Editing a minibinder against a Streptomyces DUF1905 protein

The target is a DUF1905 domain-containing protein from Streptomyces.

Target sequence: MSIVTRLHIDNGELTVRLPWRWALAARRRTVRLPLRFVDEVRVEPNWWRAVRPRPDPGYRFRPGRWCVGEIKHTRGRDFIALRARGPALVVSTSGRQAPYTRLALSTADPEADAARIRQGAKT

Starting binder: QAEKVYKKLKKIFKKEMKKGITHKNFKKAMKKALKVAKKNGATDLILFVVLAFNKEFGLTLAYEEFKDEMQ

Predicted starting complex, target first:
């Protein structure tokens, strides 16, 4: 069974919906990011390269399966929601008011999702 | 099989980091762990070991310098 996040773009906002198990682990069902904060969108071929570990205990994981939650650092926080295989969609942000410095997500079609986000961020 | 490899990688890190929580010992642990992980086609499991030890020891590990070697 392949567990991934689902992305929706509406009214200039990216909404990331977590599958139930990840939502329990992260203690939240959704993550929202206004598209005006999007700086770069890319697909990282190896999911583990999208993670920037810090000693902050804001994340949960099952080795070999998945990792999800916040990684806090001095300039803000990354949100990760990753299965332990395949590529990751990476959304980098700019601006001090951005709710995240970076999103790293497993999705069913990361190339298509990246294109959708880039297009939405242009408007 | 992933559980067996993960436990072996954890043992490598635990053994090296017991000598002292230093950058030198972390690099040695990473090098040893990469050999084992590559042999088992499971280099991504090293991230899970780093995540586990970050929580346990409250460390910031220099994982970034080894990402290119994990391919």
């Amino acid at each position: 069974m392949s567990i991934v996040t689902r992305l929706h773009i509406d009214n200039g906002e990216l909404t990331v919906r977590l599958p139930w198990r990840w939502a329990l682990a992260a203690r939240r069902r959704t993550v929202r990011l206004p598209l005006r904060f999007v700086d770069e969108v890319r697909v990282e071929p190896n999911w583990w390269r999208a993670v920037r570990p810090r000693p902050d205990p804001g994340y949960r994981f099952r080795p070999g399966r998945w990792c999800v939650g916040e990684i806090k650092h001095t300039r803000g926080r990354d949100f990760i929601a990753l299965r332990a295989r395949g590529p990751a969609l990476v959304v980098s942000t700019s601006g001090r008011q951005a709710p995240y410095t970076r999103l790293a997500l497993s999705t069913a079609d990361p190339e298509a999702d990246a294109a959708r986000i880039r297009q939405g961020a242009k408007t | 099989q992933a559980e067996k490899v993960y436990k072996k990688l954890k043992k490598i890190f635990k053994k090296e980091m017991k000598k002292g929580i230093t950058h030198k010992n972390f690099k040695k642990a990473m090098k040893k762990a990469l050999k084992v992980a590559k042999k088992n086609g499971a280099t991504d499991l090293i991230l899970f070991v780093v995540l586990a030890f970050n929580k346990e020891f409250g460390l910031t590990l220099a994982y970034e310098e080894f990402k290119d070697e994990m391919q």

All structures and effects on binding here are computed estimates, and none has been tested by experiment.

What does L47F, in the binder's third helix, do to the starting design, our first reference?

Prediction: It ranks far lower. Like leucine, the phenylalanine lies against target W47, W48 and V51, but other contacts disappear, including those of binder K55 with target P57 and binder Y63 with target P53. The larger ring may shift how the binder sits.

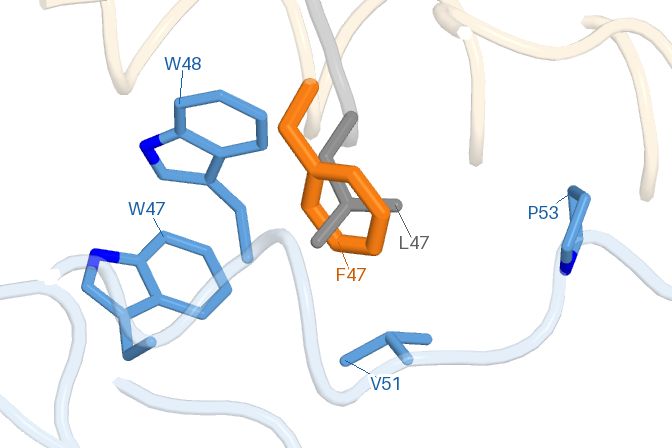
L47F beside target W47, W48, V51 and P53, with the old side chain gray, the new one orange and target residues blue. These views use one predicted model apiece and draw its polar contacts as dashes; the text follows the consensus of the predictions, so the two can differ.

How does Y63F/K67D, in the fourth helix, fare?

Prediction: The pair is computed to be strongly unfavorable. Binder residue 63 trades its hydrogen bond to the target's W48 backbone and its contact with P53 for packing against W48. Binder K67 lay along target W48 and R49 and hydrogen-bonded to R49 and V51; aspartate keeps only a salt bridge to R49, while binder D68 loses its own. This step cannot separate the two edits.

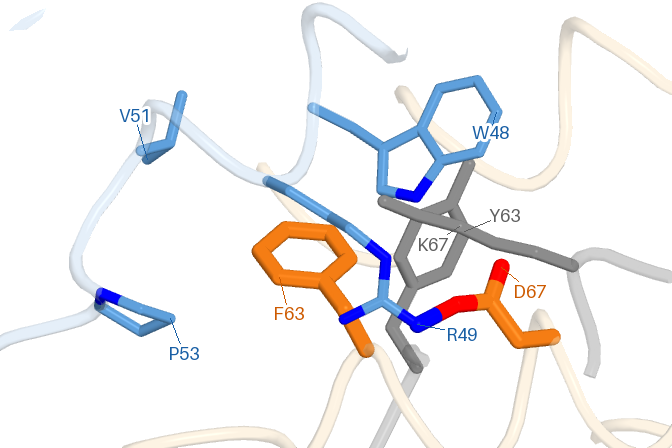
Y63F/K67D near target W48, R49, V51 and P53, with the old binder overlaid on the new pose.

What if the third helix takes F48P?

Prediction: This is expected to hurt badly. Binder F48 nestles among target W47, F61, R62, P63, G64, W66 and A84, and with proline the complex cannot be modeled reliably. Losing the ring probably empties that pocket, and proline also tends to disrupt helices.

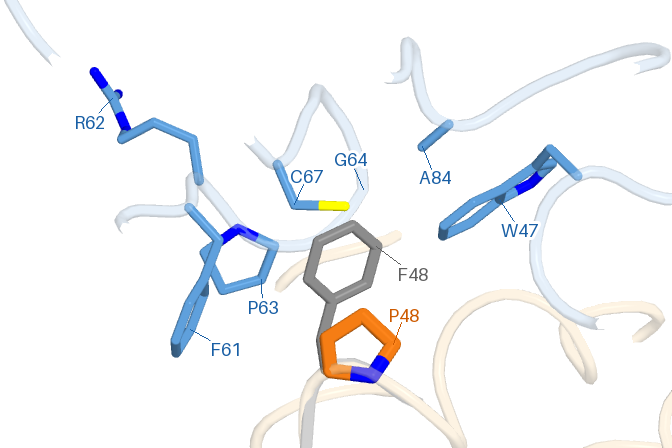
F48P, overlaid on the earlier pose, near target W47, F61, P63 and G64.

Can K55Y, further along that helix, improve on the reference?

Prediction: It scores far below. Binder K55 touches target P57 and hydrogen-bonds to the backbone of Y59. Tyrosine removes a positive charge near target R60, which sounds attractive, yet no dependable binding arrangement emerges. The slender, flexible lysine may suit this spot better than a rigid ring.

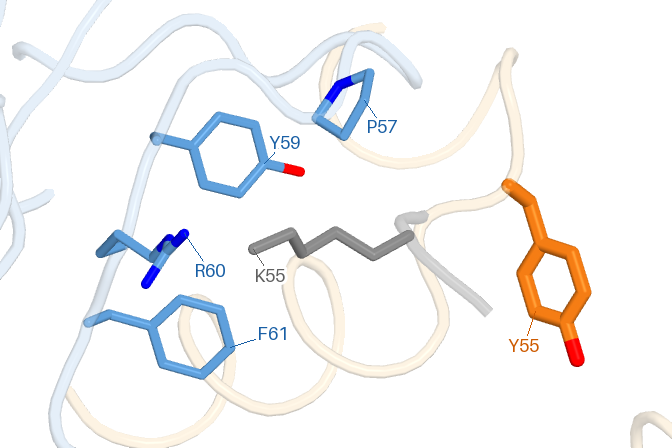
K55Y, overlaid on the earlier pose, beside target P57, Y59, R60 and F61.

What about F48D/T60H, in the third helix and the loop after it?

Prediction: The combination is predicted to be very harmful, leaving the binder's placement uncertain. Binder T60 only grazed target R54 and P55. Putting a charge where F48 filled a largely nonpolar pocket is the likelier problem, though this step does not isolate it.

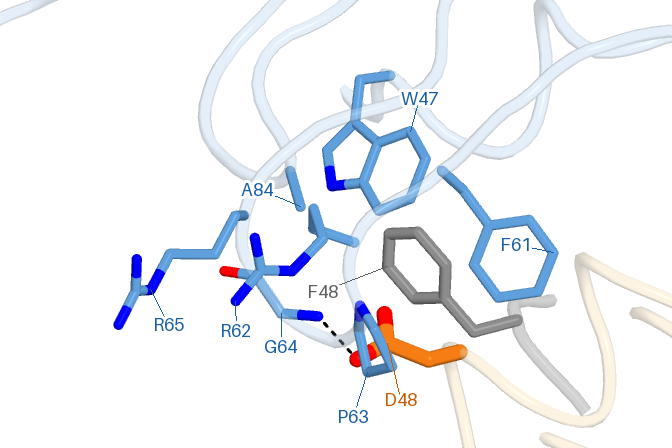
F48D among target W47, F61, R62, P63 and G64.

Where does L51M/N54Q, both in the third helix, rank?

Prediction: It ranks higher and becomes the reference. Methionine keeps leucine's packing against target Y59 and F61, but gives up the contact with P53 and a backbone hydrogen bond to Y59. Binder N54 touched only target R54; the longer glutamine spans P53, R54 and P55 and hydrogen-bonds to the R54 backbone. Binder L47 now reaches target P53 too. Better coverage of this target loop may explain the gain, but the credit belongs to the pair.

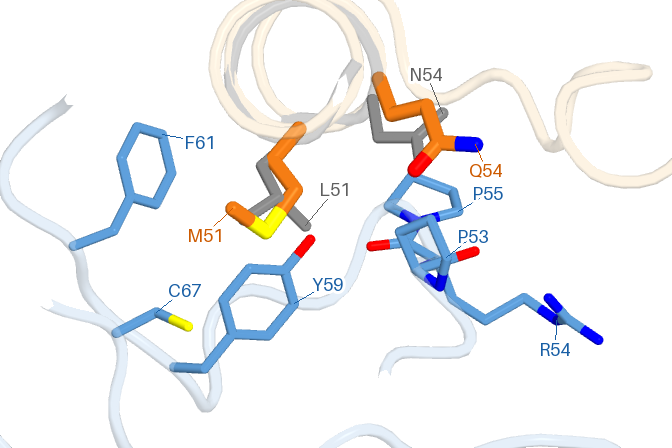
L51M/N54Q alongside target P53, R54, P55, Y59 and F61.

Does L45V/A52L, in the same helix, help or hurt?

Prediction: It is expected to hurt considerably, and the modeled binding mode is unreliable. Binder L45 scarcely reached target G64, while binder A52 sat against target F61. Leucine may be too bulky there, or valine may weaken the helix.

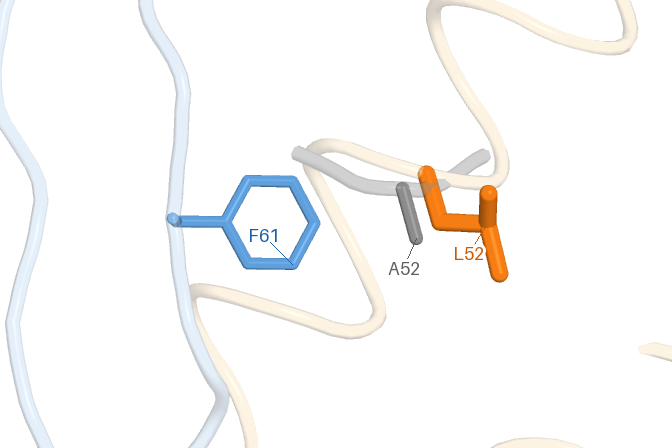
A52L next to target F61.

Suppose we make G58W/K67I, in the binder's loop and fourth helix?

Prediction: The variant scores well below the reference. Tryptophan rests on target P55, which glycine only brushed. Isoleucine keeps lysine's contact with target W48 but loses those with R49 and V51. Binder D68 again loses its salt bridge to target R49, and binder A52 leaves target F61. Both K67 replacements thus coincide with a disrupted polar network, although neither came alone.

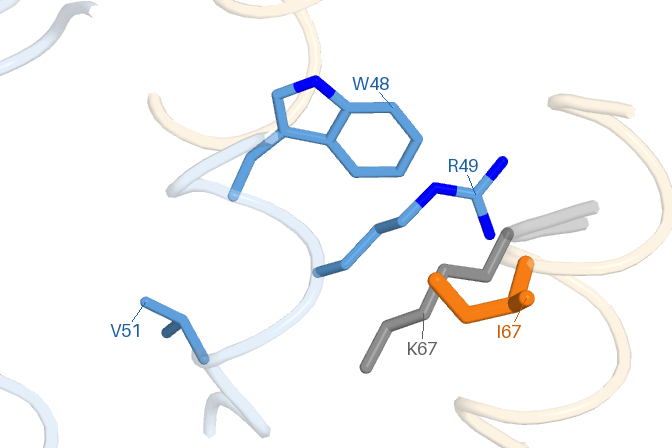
K67I near target W48, R49 and V51.

What follows from K55G, in the third helix?

Prediction: The edit is computed to be highly unfavorable. In this reference, binder K55 lies against target Y59 and hydrogen-bonds to its backbone; glycine merely skims target P55. Binder D44 gains a hydrogen bond to target W47, but binder A52 loses target F61 and binder K67 loses its bond to target V51. Lysine's reach may matter, as may its greater tendency to form a helix.

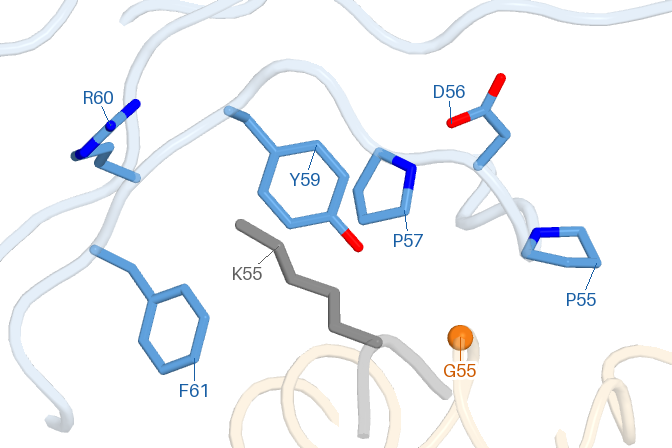
K55G near target P55, P57, Y59 and F61.

And G58A/Y63H, in the loop and fourth helix?

Prediction: These edits rank much lower, with no trustworthy model of the complex. Binder Y63 rested on target P53, and histidine offers a smaller, more polar ring. Binder G58 hardly touched the target, but glycine may permit a turn that alanine strains. Either edit could be responsible.

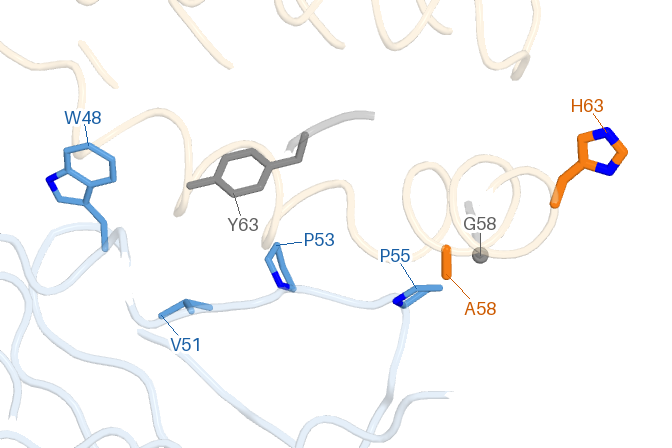
G58A/Y63H, overlaid on the earlier pose, near target W48, V51, P53 and P55.

Would F48V suit the third helix?

Prediction: It is predicted to be severely harmful, and the binder finds no convincing position. Valine is nonpolar, but probably too short to span the pocket between target W47 and F61 as phenylalanine does.

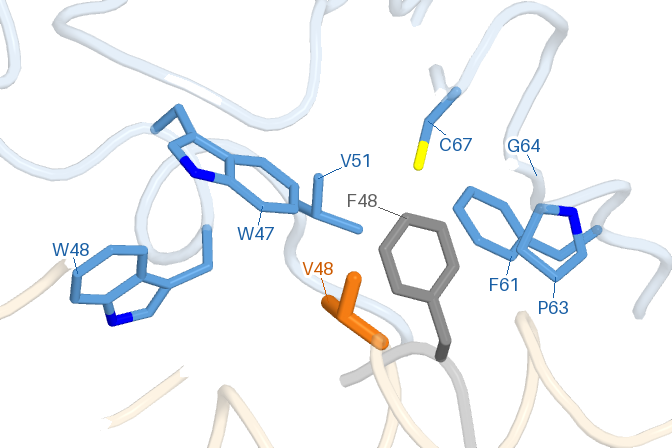
F48V among target W47, F61, P63 and G64.

How does L45R/F48I, also in that helix, compare?

Prediction: It scores far below the reference, again with an uncertain placement. Arginine replaces a leucine on the fringe, near target G64, while isoleucine removes the pocket's ring. The result fits a need for binder F48, though arginine may contribute.

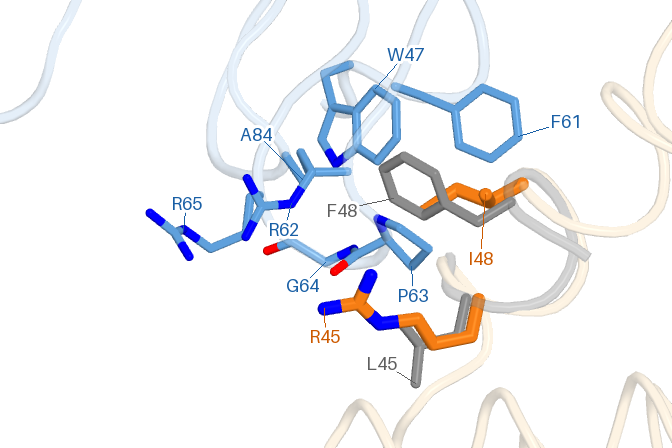
L45R/F48I, overlaid on the earlier pose, near target W47, F61, P63 and G64.

What happens with Y63F alone, in the fourth helix?

Prediction: It is computed to be favorable and joins the reference. Binder Y63 no longer had its original hydrogen bond to the target, and phenylalanine keeps the packing against target P53 without the hydroxyl. Binder Q54 gains a hydrogen bond to the target's P53 backbone, and binder K55 reaches target F61. This points to K67D as the trouble in the earlier pair, although that step used a different reference.

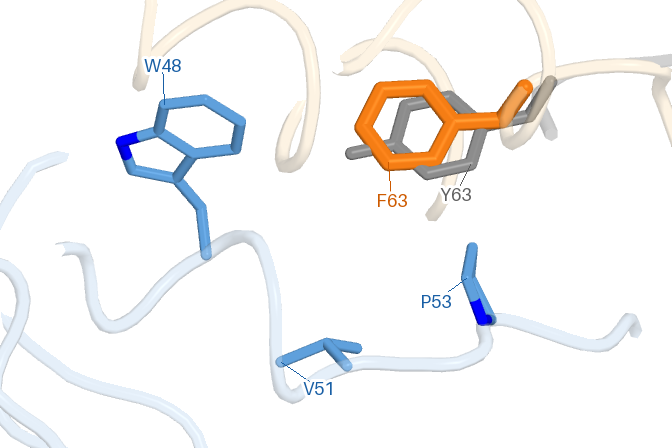
Y63F beside target W48, V51 and P53.

What does Y6D do in the first helix?

Prediction: It ranks far lower, and the complex becomes too uncertain to interpret. Binder Y6 leans on target P63. Aromatic rings pair well with proline, and a short, charged aspartate probably cannot supply that surface.

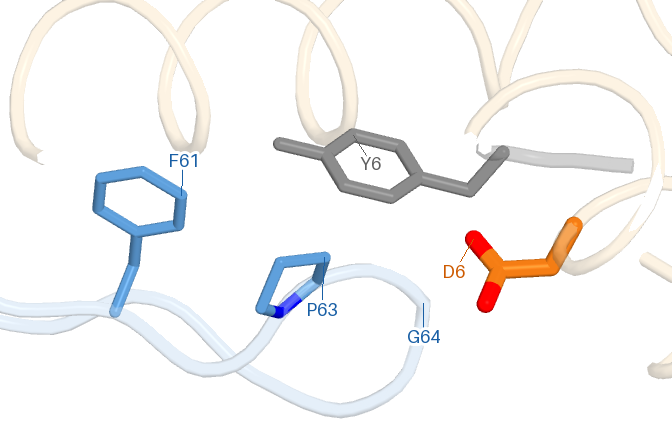
Y6D near target F61, P63 and G64.

How about Y6I/E64W, in the first and fourth helices?

Prediction: The pair is expected to hurt greatly and gives no reliable arrangement. Isoleucine also removes the ring from target P63, while tryptophan adds bulk where binder E64 just skirted target V51, R52 and P53. Their shares cannot be separated.

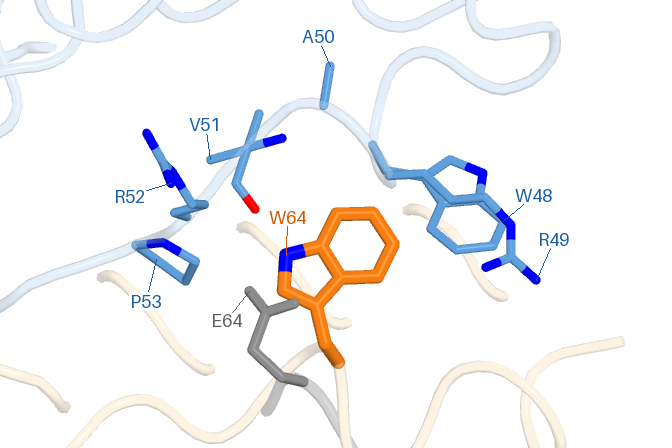
E64W, overlaid on the earlier pose, near target V51, R52 and P53.

What is the effect of L59K, in the loop between the third and fourth helices?

Prediction: It scores above the reference and is kept. Both leucine and lysine make only glancing contact with target P55, so the contacts do not explain the gain.

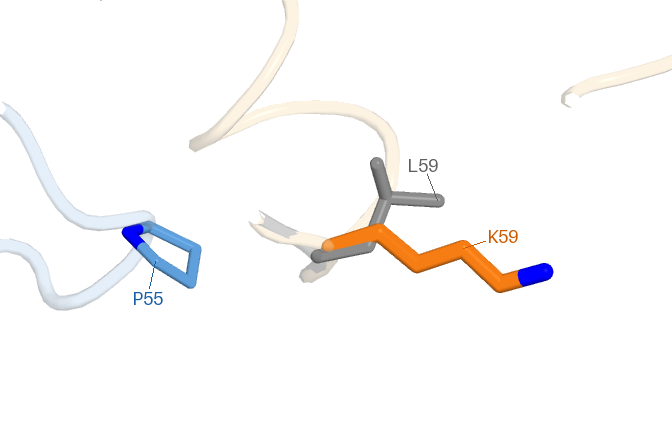
L59K near target P55.

The best design carries L51M/N54Q/L59K/Y63F. It ranks far higher than the start, and its interface is predicted with confidence.

Final binder: QAEKVYKKLKKIFKKEMKKGITHKNFKKAMKKALKVAKKNGATDLILFVVMAFQKEFGKTLAFEEFKDEMQ

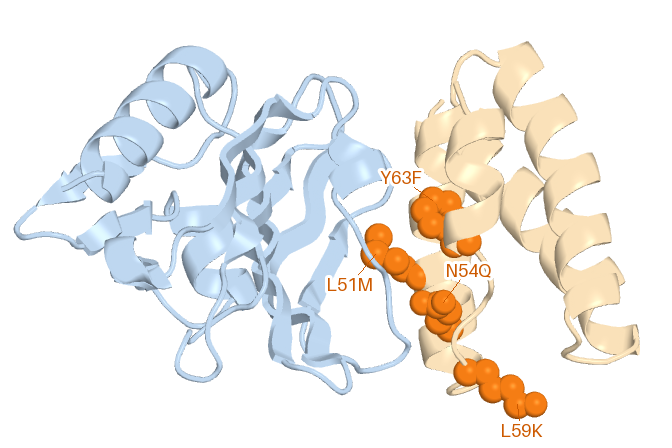
The final complex, with the target pale blue, the binder pale orange and the changed side chains as orange spheres.

So what does this target want? The predictions favor an aromatic anchor, binder F48, in the pocket lined by target W47, F61 and P63, with binder Y6 also covering P63. They favor moderately sized nonpolar neighbors: binder L47 against target W47 and W48, and binder M51 and the small A52 against target F61. Target P53 is best met by binder F63 and Q54, the glutamine adding a hydrogen bond to the target's backbone.

The predictions also favor keeping binder K67 and D68 at target R49, while binder D44, M70 and Q71, never edited, cover target W48. Lysine is preferred at binder position 59, and at 55 even though K55 is not among the final model's main contacts.

The edits to avoid, by these estimates, are smaller or charged replacements for the rings at binder positions 6 and 48, phenylalanine at 47, and tyrosine or glycine at 55. Replacing binder A52, G58 or K67 also looks risky, though those edits came only in pairs.